A binder for this site on an archaeal L-2-amino-thiazoline-4-carboxylic acid hydrolase has to cover a chemically mixed surface. Leucines, isoleucines and valines lie among charged side chains, spread over helices, strands and loops, so burying the greasy patches risks stranding a polar group without a partner.

The target sequence is: MIKEFLINLIPARIKWKKSVSGTGEMYKEILNSLVEKYGNSAVKDLSEVMYKIGFKQGKEIQEKIKVKDNLYGCALVLLTMHRIFGIKSKIVEKSDKKVVIHISYCQWKDKEGWNPKCCLSLASYERGLVENINSNIIHRYTKTRSLGNEFCEIVLEEVKILLGKELEI

The starting design, a 71-residue helical minibinder, is: MTEAEKKETIKRLEAAKKIKDKKEKRNALIEILKTFGKDNLQVLKVVKLIKKDEIEDSEIYPFINGLLILD

Predicted complex (target, then binder):
Amino acid sequence: MIKEFLINLIPARIKWKKSVSGTGEMYKEILNSLVEKYGNSAVKDLSEVMYKIGFKQGKEIQEKIKVKDNLYGCALVLLTMHRIFGIKSKIVEKSDKKVVIHISYCQWKDKEGWNPKCCLSLASYERGLVENINSNIIHRYTKTRSLGNEFCEIVLEEVKILLGKELEI
Amino acid sequence: MTEAEKKETIKRLEAAKKIKDKKEKRNALIEILKTFGKDNLQVLKVVKLIKKDEIEDSEIYPFINGLLILD
């Protein structure tokens, strides 16, 4: 009885921290188990799912936080999602053609068994967000802490592809 | 890609890293990128950045490694 009552008094900040941490643990355990059983095809499949989720959410989040569909707007959507998921990030370079974001802390990277494949599939979620907002912006990670770097680095750049498949490559 | 094709692509990437001439290296990297499909918009965007000299080799290598895992 008293324990049931105390559950209703848990502060929102504590509930948020536990939920985000639990989600990260569950994500890591599921991916690592599937990779052990199926190999890198599991990373591909999860990354495709994560991309699709991000692609559904990008404009919705952009409109909710009332930012433009340009480089800076996409960067602000990413920073918002990082904040929600307990990731500390900031814009370190900003120009008309390029935005660079550094991640200095990610609570998920410190989990036992976290590895670069986990980061790769989460990066697909972020790519989906950006491509939904503006298909002329490329999102890429150029450094990750899971590969031994001091910080993670995301680069957003405007790159327009005219005629898509018909461009000479 | 088959596992054999991925292993061959990894060999091509390691060979490309050793090319001294920047133009030759970039052409080799573009040819590797083409093996991931003509309709891959991320690949097309990265190739465009390479041709415009707006991307460093240190950024191209991890991009290709990611493609090898995801393809």
């Amino acid at each position: 009885m008293i324990k049931e009552f105390l559950i209703n008094l848990i502060p929102a900040r504590i509930k948020w921290k536990k939920s985000v941490s639990g989600t990260g643990e569950m994500y890591k355990e599921i991916l690592n188990s599937l990779v052990e059983k199926y190999g890198n095809s599991a990373v591909k499949d999860l990354s495709e799912v994560m991309y699709k989720i991000g692609f559904k959410q990008g404009k919705e989040i952009q409109e909710k936080i009332k930012v433009k569909d340009n480089l800076y707007g996409c960067a602000l959507v990413l920073l918002t999602m990082h904040r929600i998921f307990g990731i500390k990030s900031k814009i370190v370079e900003k120009s008309d053609k390029k935005v660079v974001i550094h991640i200095s802390y990610c609570q998920w990277k410190d989990k036992e068994g976290w590895n670069p494949k986990c980061c790769l599939s989460l990066a697909s979620y972020e790519r989906g967000l950006v491509e939904n907002i503006n298909s002329n912006i490329i999102h890429r990670y150029t450094k990750t802490r899971s590969l031994g770097n001091e910080f993670c680095e995301i680069v957003l750049e405007e790159v327009k592809i005219l005629l898509g498949k018909e461009l000479e490559i | 890609m088959t596992e054999a094709e991925k292993k061959e692509t990894i060999k091509r990437l390691e060979a490309a890293k050793k090319i001294k001439d920047k133009k030759e290296k970039r052409n080799a990297l573009i040819e590797i990128l083409k093996t991931f499909g003509k309709d891959n918009l991320q690949v097309l965007k990265v190739v465009k950045l390479i041709k415009k000299d707006e991307i460093e080799d240190s950024e191209i290598y991890p991009f290709i490694n990611g493609l090898l895992i995801l393809d």

All structures here are computed, and every gain, loss or tie is an estimate rather than a measurement. Each step edits the best design so far, which I call the reference, and is judged against it.

The first step is p.Glu54Arg + p.Asp71Asn. Binder Glu54, in a loop, sits close to the like charge of target Glu157, while the binder's terminal Asp71 only grazes target Lys44. This variant is predicted to be a stronger binder, and it becomes the reference. Arg54 lies against target Glu157, forms a salt bridge with it and hydrogen-bonds to the backbone of target Glu158; Asn71 makes no lasting contact. Relief of the repulsion is the likely explanation, although the two edits are not tested separately.

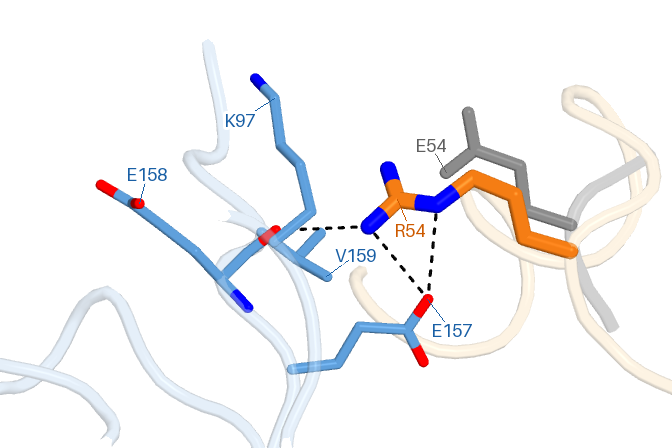
The p.Glu54Arg edit near target Lys97, Glu157, Glu158 and Val159, with the old side chain gray, the new one orange and the target's residues blue. Each close-up shows one of several predicted models, with close polar atoms joined by dashes; the discussion ignores those that don't recur across predictions.

Next comes p.Leu44Tyr, in binder helix 3, where the leucine rests on target Ile161 and Glu166. Given this edit, the model expects diminished binding. Tyr44 keeps target Ile161 and reaches Leu167 and Glu168, and binder Leu49 picks up target Ile138. The extra reach does not pay, perhaps because a rigid ring fits this loop less well than leucine does.

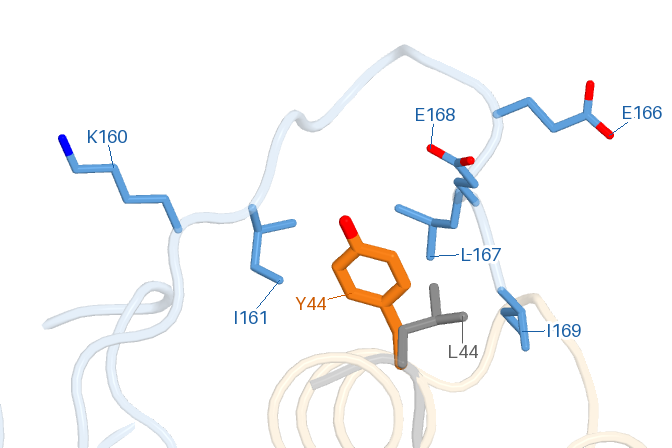
The p.Leu44Tyr edit beside target Ile161, Glu166, Leu167 and Glu168.

The pair p.Ile30Ala + p.Leu70Phe alters binder Ile30, which brushes target Ile169 from helix 2, and binder Leu70, which sits on target Val43 and Leu120 from helix 4. Swapped into the reference, it severely impairs predicted binding. The model finds no convincing placement for the binder, leaving no new contacts to read. Phenylalanine may crowd the target's helices, or alanine may loosen the binder's own packing.

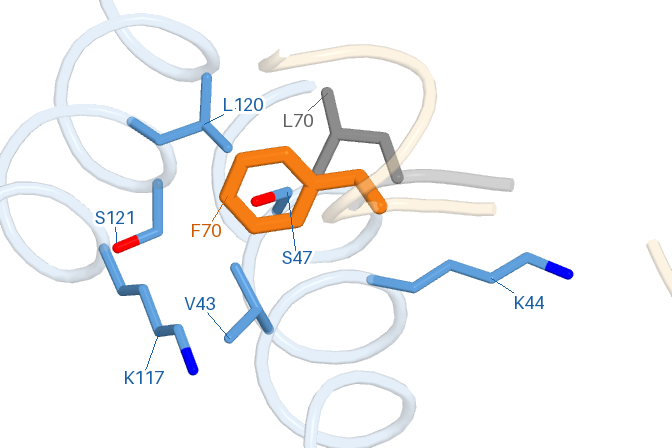
The p.Leu70Phe edit, laid onto the earlier design's pose, among target Val43, Lys44, Leu120 and Ser121.

The edit p.Val47Ile adds one carbon to a helix 3 side chain that leans on target Ile169. With it in place, the binder roughly matches the reference in predicted binding, and valine stays. Ile47 only skims target Glu166 and Leu167. Binder Lys34 loses its hydrogen bond to the backbone of target Ile169, while binder Lys34 and Leu44 gain target Leu167, and binder Lys48 gains target Glu166. The target's tail seems to trade one arrangement for a comparable one.

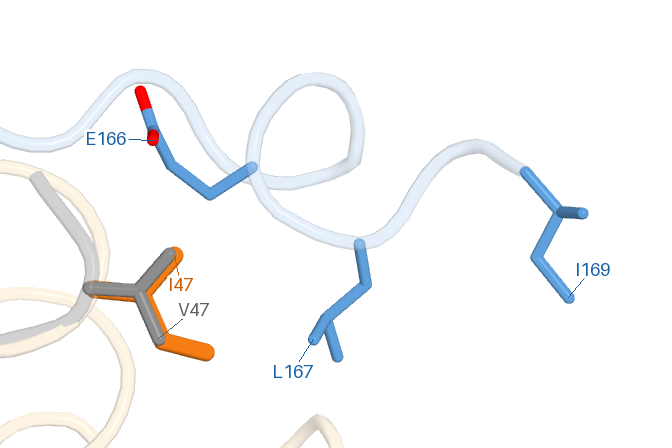
The p.Val47Ile edit next to target Glu166, Leu167 and Ile169.

In p.Leu49Pro + p.Arg54Lys, the binder's helix 3 leucine covers target Glu157 and Val159, and its arginine holds target Glu157 and the Glu158 backbone. The variant is computed to be a far weaker binder, with no reliable docking. I suspect the proline, which lacks the amide hydrogen a helix needs, but lysine also offers fewer hydrogen bonds than arginine and may contribute.

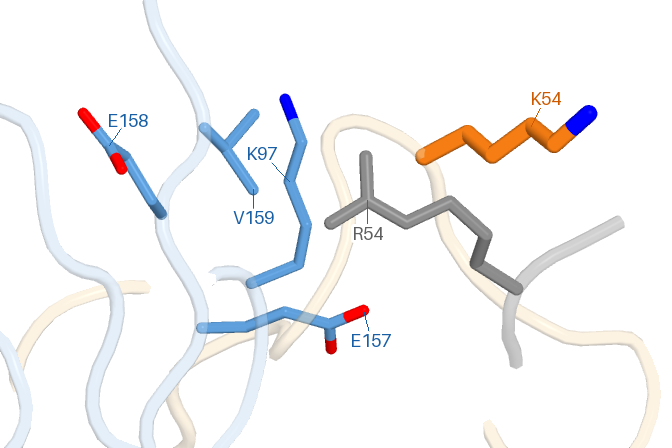
The p.Arg54Lys edit, laid onto the earlier design's pose, near target Lys97, Glu157, Glu158 and Val159.

The step p.Leu44Val + p.Leu49Ile concerns two helix 3 leucines, the first on target Ile161 and Glu166, the second on target Glu157 and Val159. For this pair, the model expects reduced binding. Val44 now touches only target Ile169, which binder Lys38 also reaches, and Ile49 exchanges target Val159 for Arg140. Both positions thus lose a hydrophobic partner. Beta-branched side chains also suit helices less well, so either edit could be responsible.

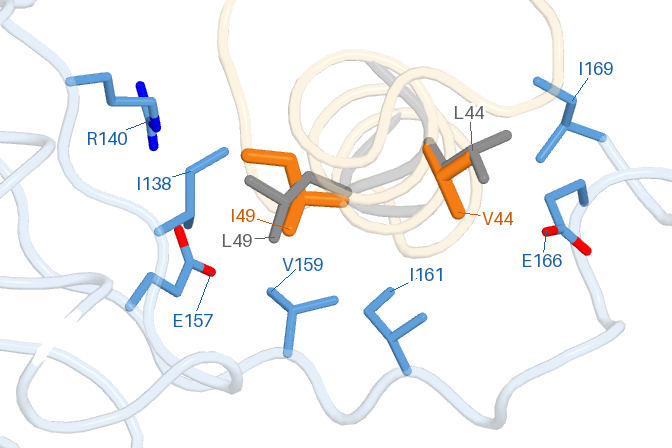
The p.Leu49Ile and p.Leu44Val edits with target Arg140, Glu157, Val159, Ile161 and Ile169.

The edit p.Gly66Asn puts a side chain in binder helix 4, where the glycine scarcely reaches target Leu120. Introduced into the reference, it greatly boosts predicted binding and is carried forward. Asn66 nestles against target Leu120 and hydrogen-bonds to the backbone of target Tyr141, apparently filling a gap and satisfying a strand's polar group at once.

Other contacts shift too. Binder Lys34 and Leu44 gain target Leu167, and binder Lys48 gains target Glu166. The binder loses the Lys34 hydrogen bond to target Ile169, the packing of Gln42 on target Ile138 and that of Arg54 on target Glu157. Much the same tail rearrangement accompanied p.Val47Ile without benefit, which points to the asparagine's own contacts as the cause.

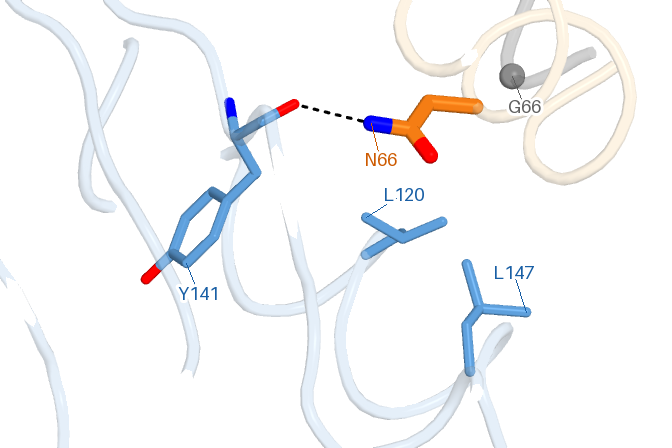
The p.Gly66Asn edit among target Leu120, Tyr141 and Leu147.

Then p.Leu44Phe replaces the helix 3 leucine, now lying against target Ile161, Glu166 and Leu167. With phenylalanine in place, the binder is predicted to underperform the reference by a wide margin. Phe44 contacts target Glu166, Leu167 and Ile169 but leaves Ile161. Binder Lys34 loses target Leu167, binder Lys45 loses target Val159, and binder Lys51 loses its hydrogen bond to the target Glu166 backbone. Taken with tyrosine and valine, this suggests that leucine's shape matters more than hydrophobicity alone.

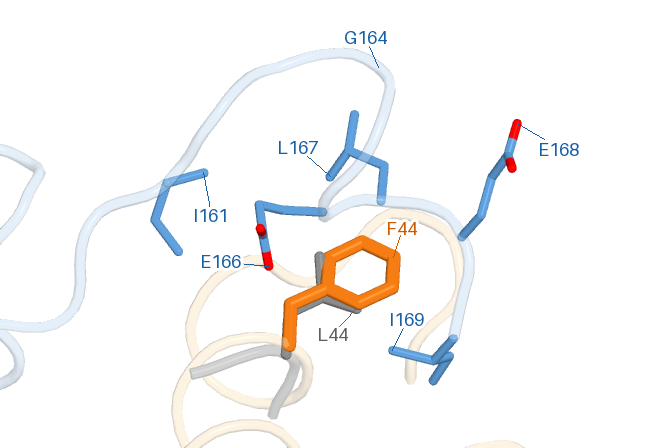
The p.Leu44Phe edit beside target Ile161, Glu166, Leu167 and Ile169.

Two helix 4 residues change in p.Phe63Leu + p.Leu70Ala: binder Phe63 rests on target Arg140, and binder Leu70 on target Leu120 and Ser121. This variant is predicted to bind much more weakly than the reference, and the model cannot settle on a complex. Both edits remove nonpolar bulk, which plausibly undermines the seating of this helix, though their shares are unknown.

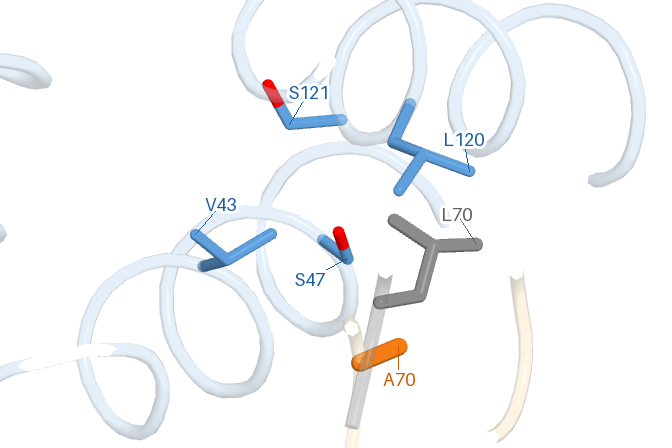
The p.Leu70Ala edit near target Val43, Ser47, Leu120 and Ser121.

The edit p.Asp21Ser removes a charge from a binder loop that has no persistent contact with the target. Here the model expects essentially unaltered binding, and the reference stands. Ser21 makes no stable contact either, which probably explains the indifference.

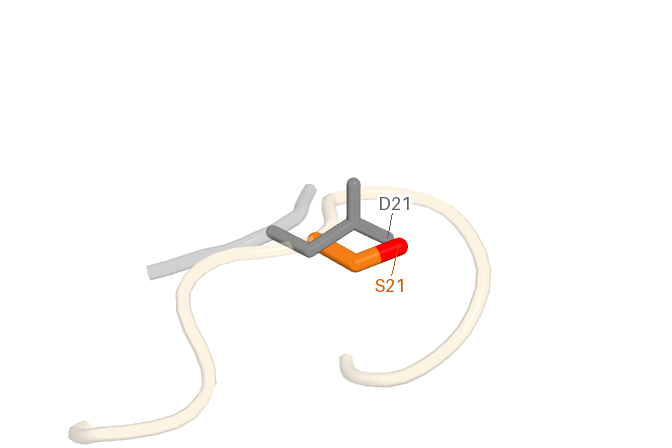
The p.Asp21Ser edit, with no target residue close enough to draw.

The pair p.Gly37Met + p.Phe63Lys changes a binder loop glycine with no regular target partner and the helix 4 phenylalanine on target Arg140. Swapped in, it sharply impairs predicted binding, and no trustworthy pose emerges. Lysine would bring a positive charge up to the arginine, while methionine may deny the loop a conformation that needs glycine. Either could suffice.

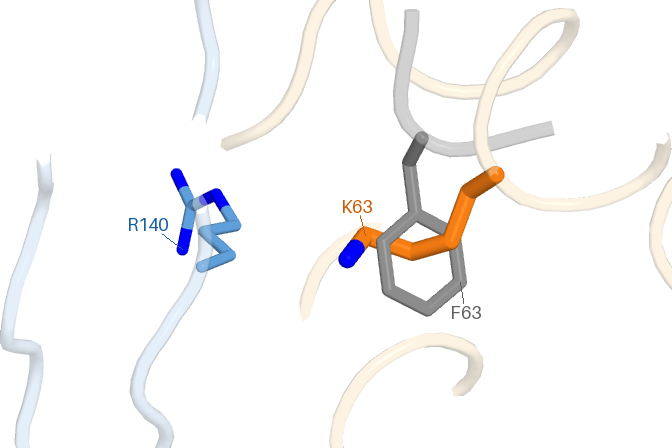
The p.Phe63Lys edit beside target Arg140.

In p.Lys52Glu + p.Pro62Ala, binder Lys52 in helix 3 has no steady partner on the target, and binder Pro62 in helix 4 touches target Thr142. With both edits in place, the binder is predicted to outperform the reference and takes its place. Glu52 remains free of the target, and Ala62 keeps target Thr142.

The contacts do not explain this gain. Binder Arg54 loses its salt bridge to target Glu157, binder Phe63 leaves target Arg140, and binder Glu59 loses a salt bridge to target Lys98 while approaching the like charge of target Glu153. Alanine may make a more regular helix than proline, but the charge reversal could matter too.

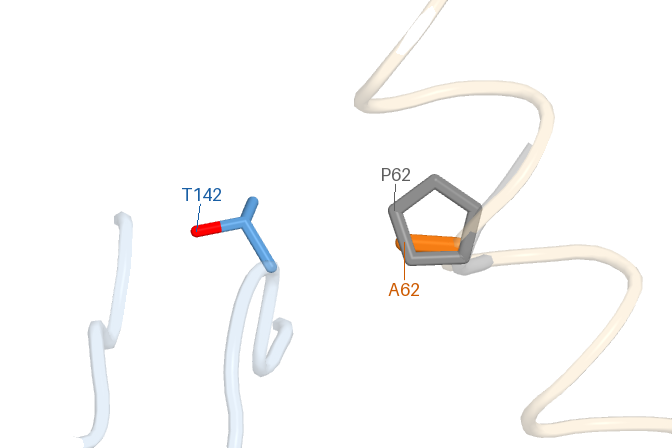
The p.Pro62Ala edit next to target Thr142.

The edit p.Lys45Leu replaces a helix 3 lysine that lies across target Ile138, Val159 and Ile161 and hydrogen-bonds to the backbone of target Ser135. The leucine variant is a weaker binder in the prediction. Leu45 keeps all three hydrophobic partners but cannot make the hydrogen bond. Binder Lys34 and Lys38 move from target Leu167 to Ile169, binder Leu44 also gains target Ile169, and binder Leu41 loses target Ile161. Lysine seems to do two jobs, packing with its methylenes and anchoring with its amine.

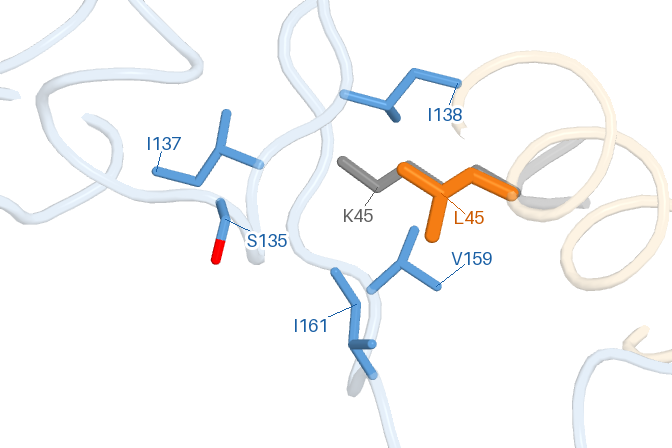
The p.Lys45Leu edit among target Ser135, Ile138, Val159 and Ile161.

The step p.Arg26Glu + p.Asp39Glu involves a helix 2 residue and a loop residue of the binder, neither in sustained contact with the target. Given these edits, the model expects about the same binding, and they are not kept. Neither glutamate finds a target partner, so the added negative charge presumably goes unfelt.

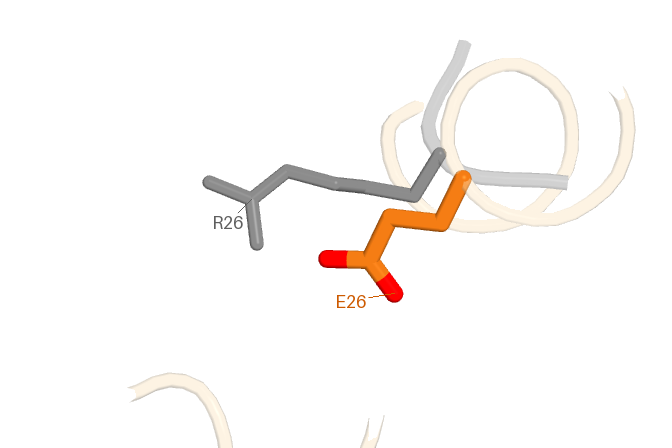
The p.Arg26Glu edit, with no target residue within drawing range.

The combination p.Asp21Ser + p.Arg26Glu pairs the binder's loop aspartate with its helix 2 arginine, both clear of the target. Put into the reference, it does not appreciably alter predicted binding and is set aside. The new side chains also stay clear, consistent with their earlier appearances.

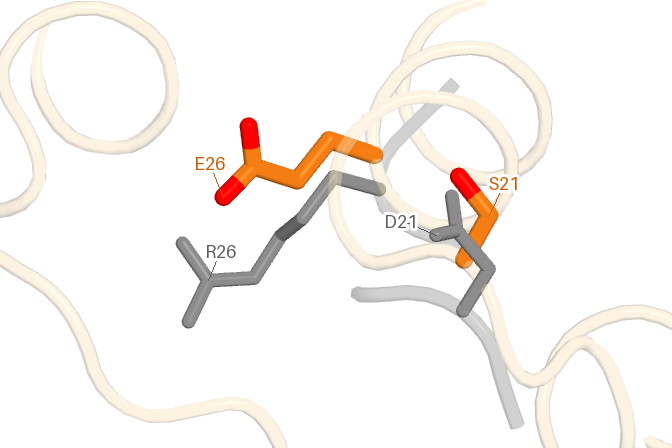
The p.Asp21Ser and p.Arg26Glu edits, with no target residue near enough to show.

In p.Thr9Val + p.Leu67Gln, neither binder residue, in helices 1 and 4 respectively, holds a contact with the target. With these edits, the binder is predicted to fall far short of the reference. The new residues have no stable target contact either, yet helix 4 loses its hold: binder Ala62 leaves target Thr142, binder Asn66 loses its hydrogen bond to target Tyr141, and binder Ile69 keeps only packing with target Asn40 in place of a backbone hydrogen bond. Binder Leu49 gains target Ile138 and binder Arg54 regains its salt bridge, without compensating. Leu67 may brace helix 4 within the binder, though the Thr9 edit cannot be excluded.

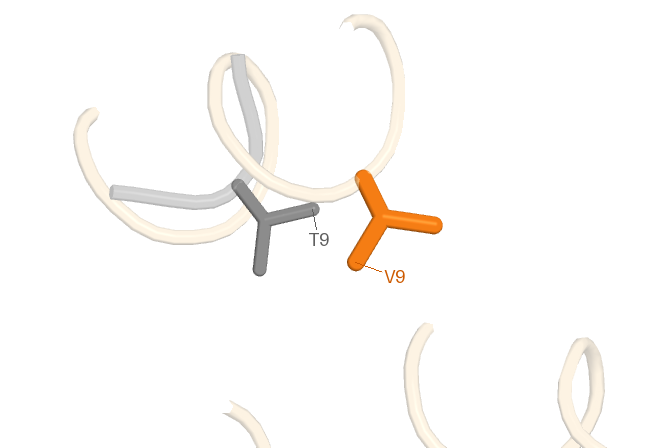
The p.Thr9Val edit, with no target residue close enough to draw.

The pair p.Arg12Gln + p.Arg26Glu removes arginines from binder helices 1 and 2, neither of which engages the target. This variant is predicted to be hardly different from the reference, which is retained. Gln12 and Glu26 likewise find no partner, suggesting that these charges matter little to the interface.

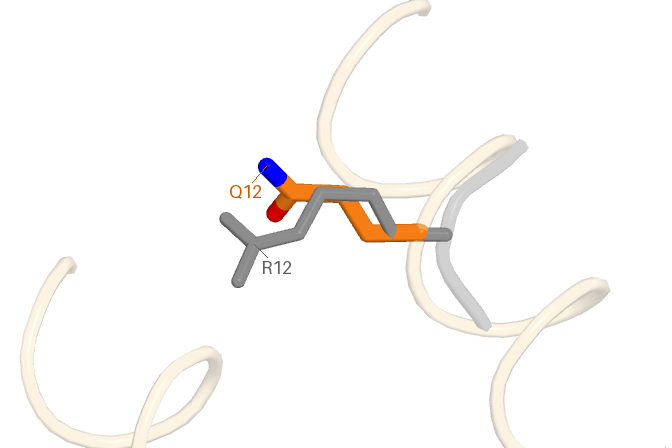
The p.Arg12Gln edit, with no target residue within drawing range.

The best design overall carries p.Lys52Glu + p.Glu54Arg + p.Pro62Ala + p.Gly66Asn + p.Asp71Asn. It is predicted to bind far better than the starting design, with a confidently modelled interface.

Its sequence is: MTEAEKKETIKRLEAAKKIKDKKEKRNALIEILKTFGKDNLQVLKVVKLIKEDRIEDSEIYAFINNLLILN

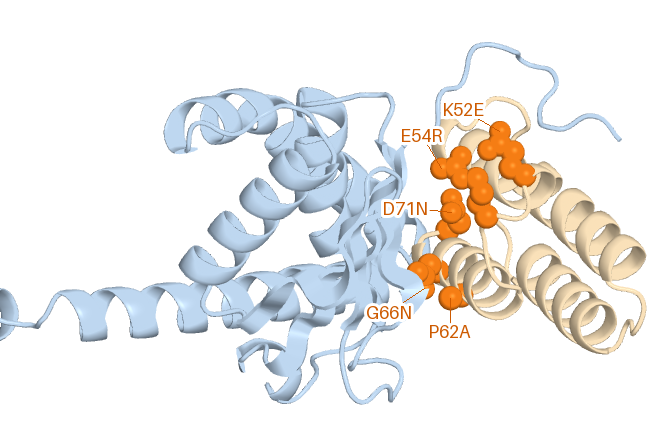
The whole final complex, with the target pale blue, the binder pale orange and the side chains that differ from the start as orange spheres.

For this target, the predictions favor two helices that combine close packing with hydrogen bonds to the target's backbone. On binder helix 3, they favor leucine at 44 against target Ile161 and Leu167, and lysine at 45 crossing the hydrophobic patch to target Ser135. Valine or isoleucine serves at 47, and the retained Leu49 covers target Val159. Binder Lys34, Lys48, Lys51 and Arg54 add further backbone hydrogen bonds, and the arginine's salt bridge appears dispensable.

On binder helix 4, the clearest preference is asparagine at 66, touching target Leu120 and bonding to target Tyr141. Around it, binder Ile69 and Leu70 cover the target's helices, Glu59 pairs with target Arg140, and Ala62 meets target Thr142.

The predictions argue against aromatic rings at binder position 44 and against losing the amine at 45. On the weaker evidence of paired edits, they also discourage an acid at 54, proline at 49 or 62, and replacing Phe63, Leu67 or Leu70. Binder positions 12, 21, 26 and 39 tolerate the polar substitutions tried, but a lack of target contact does not by itself make a residue safe to change.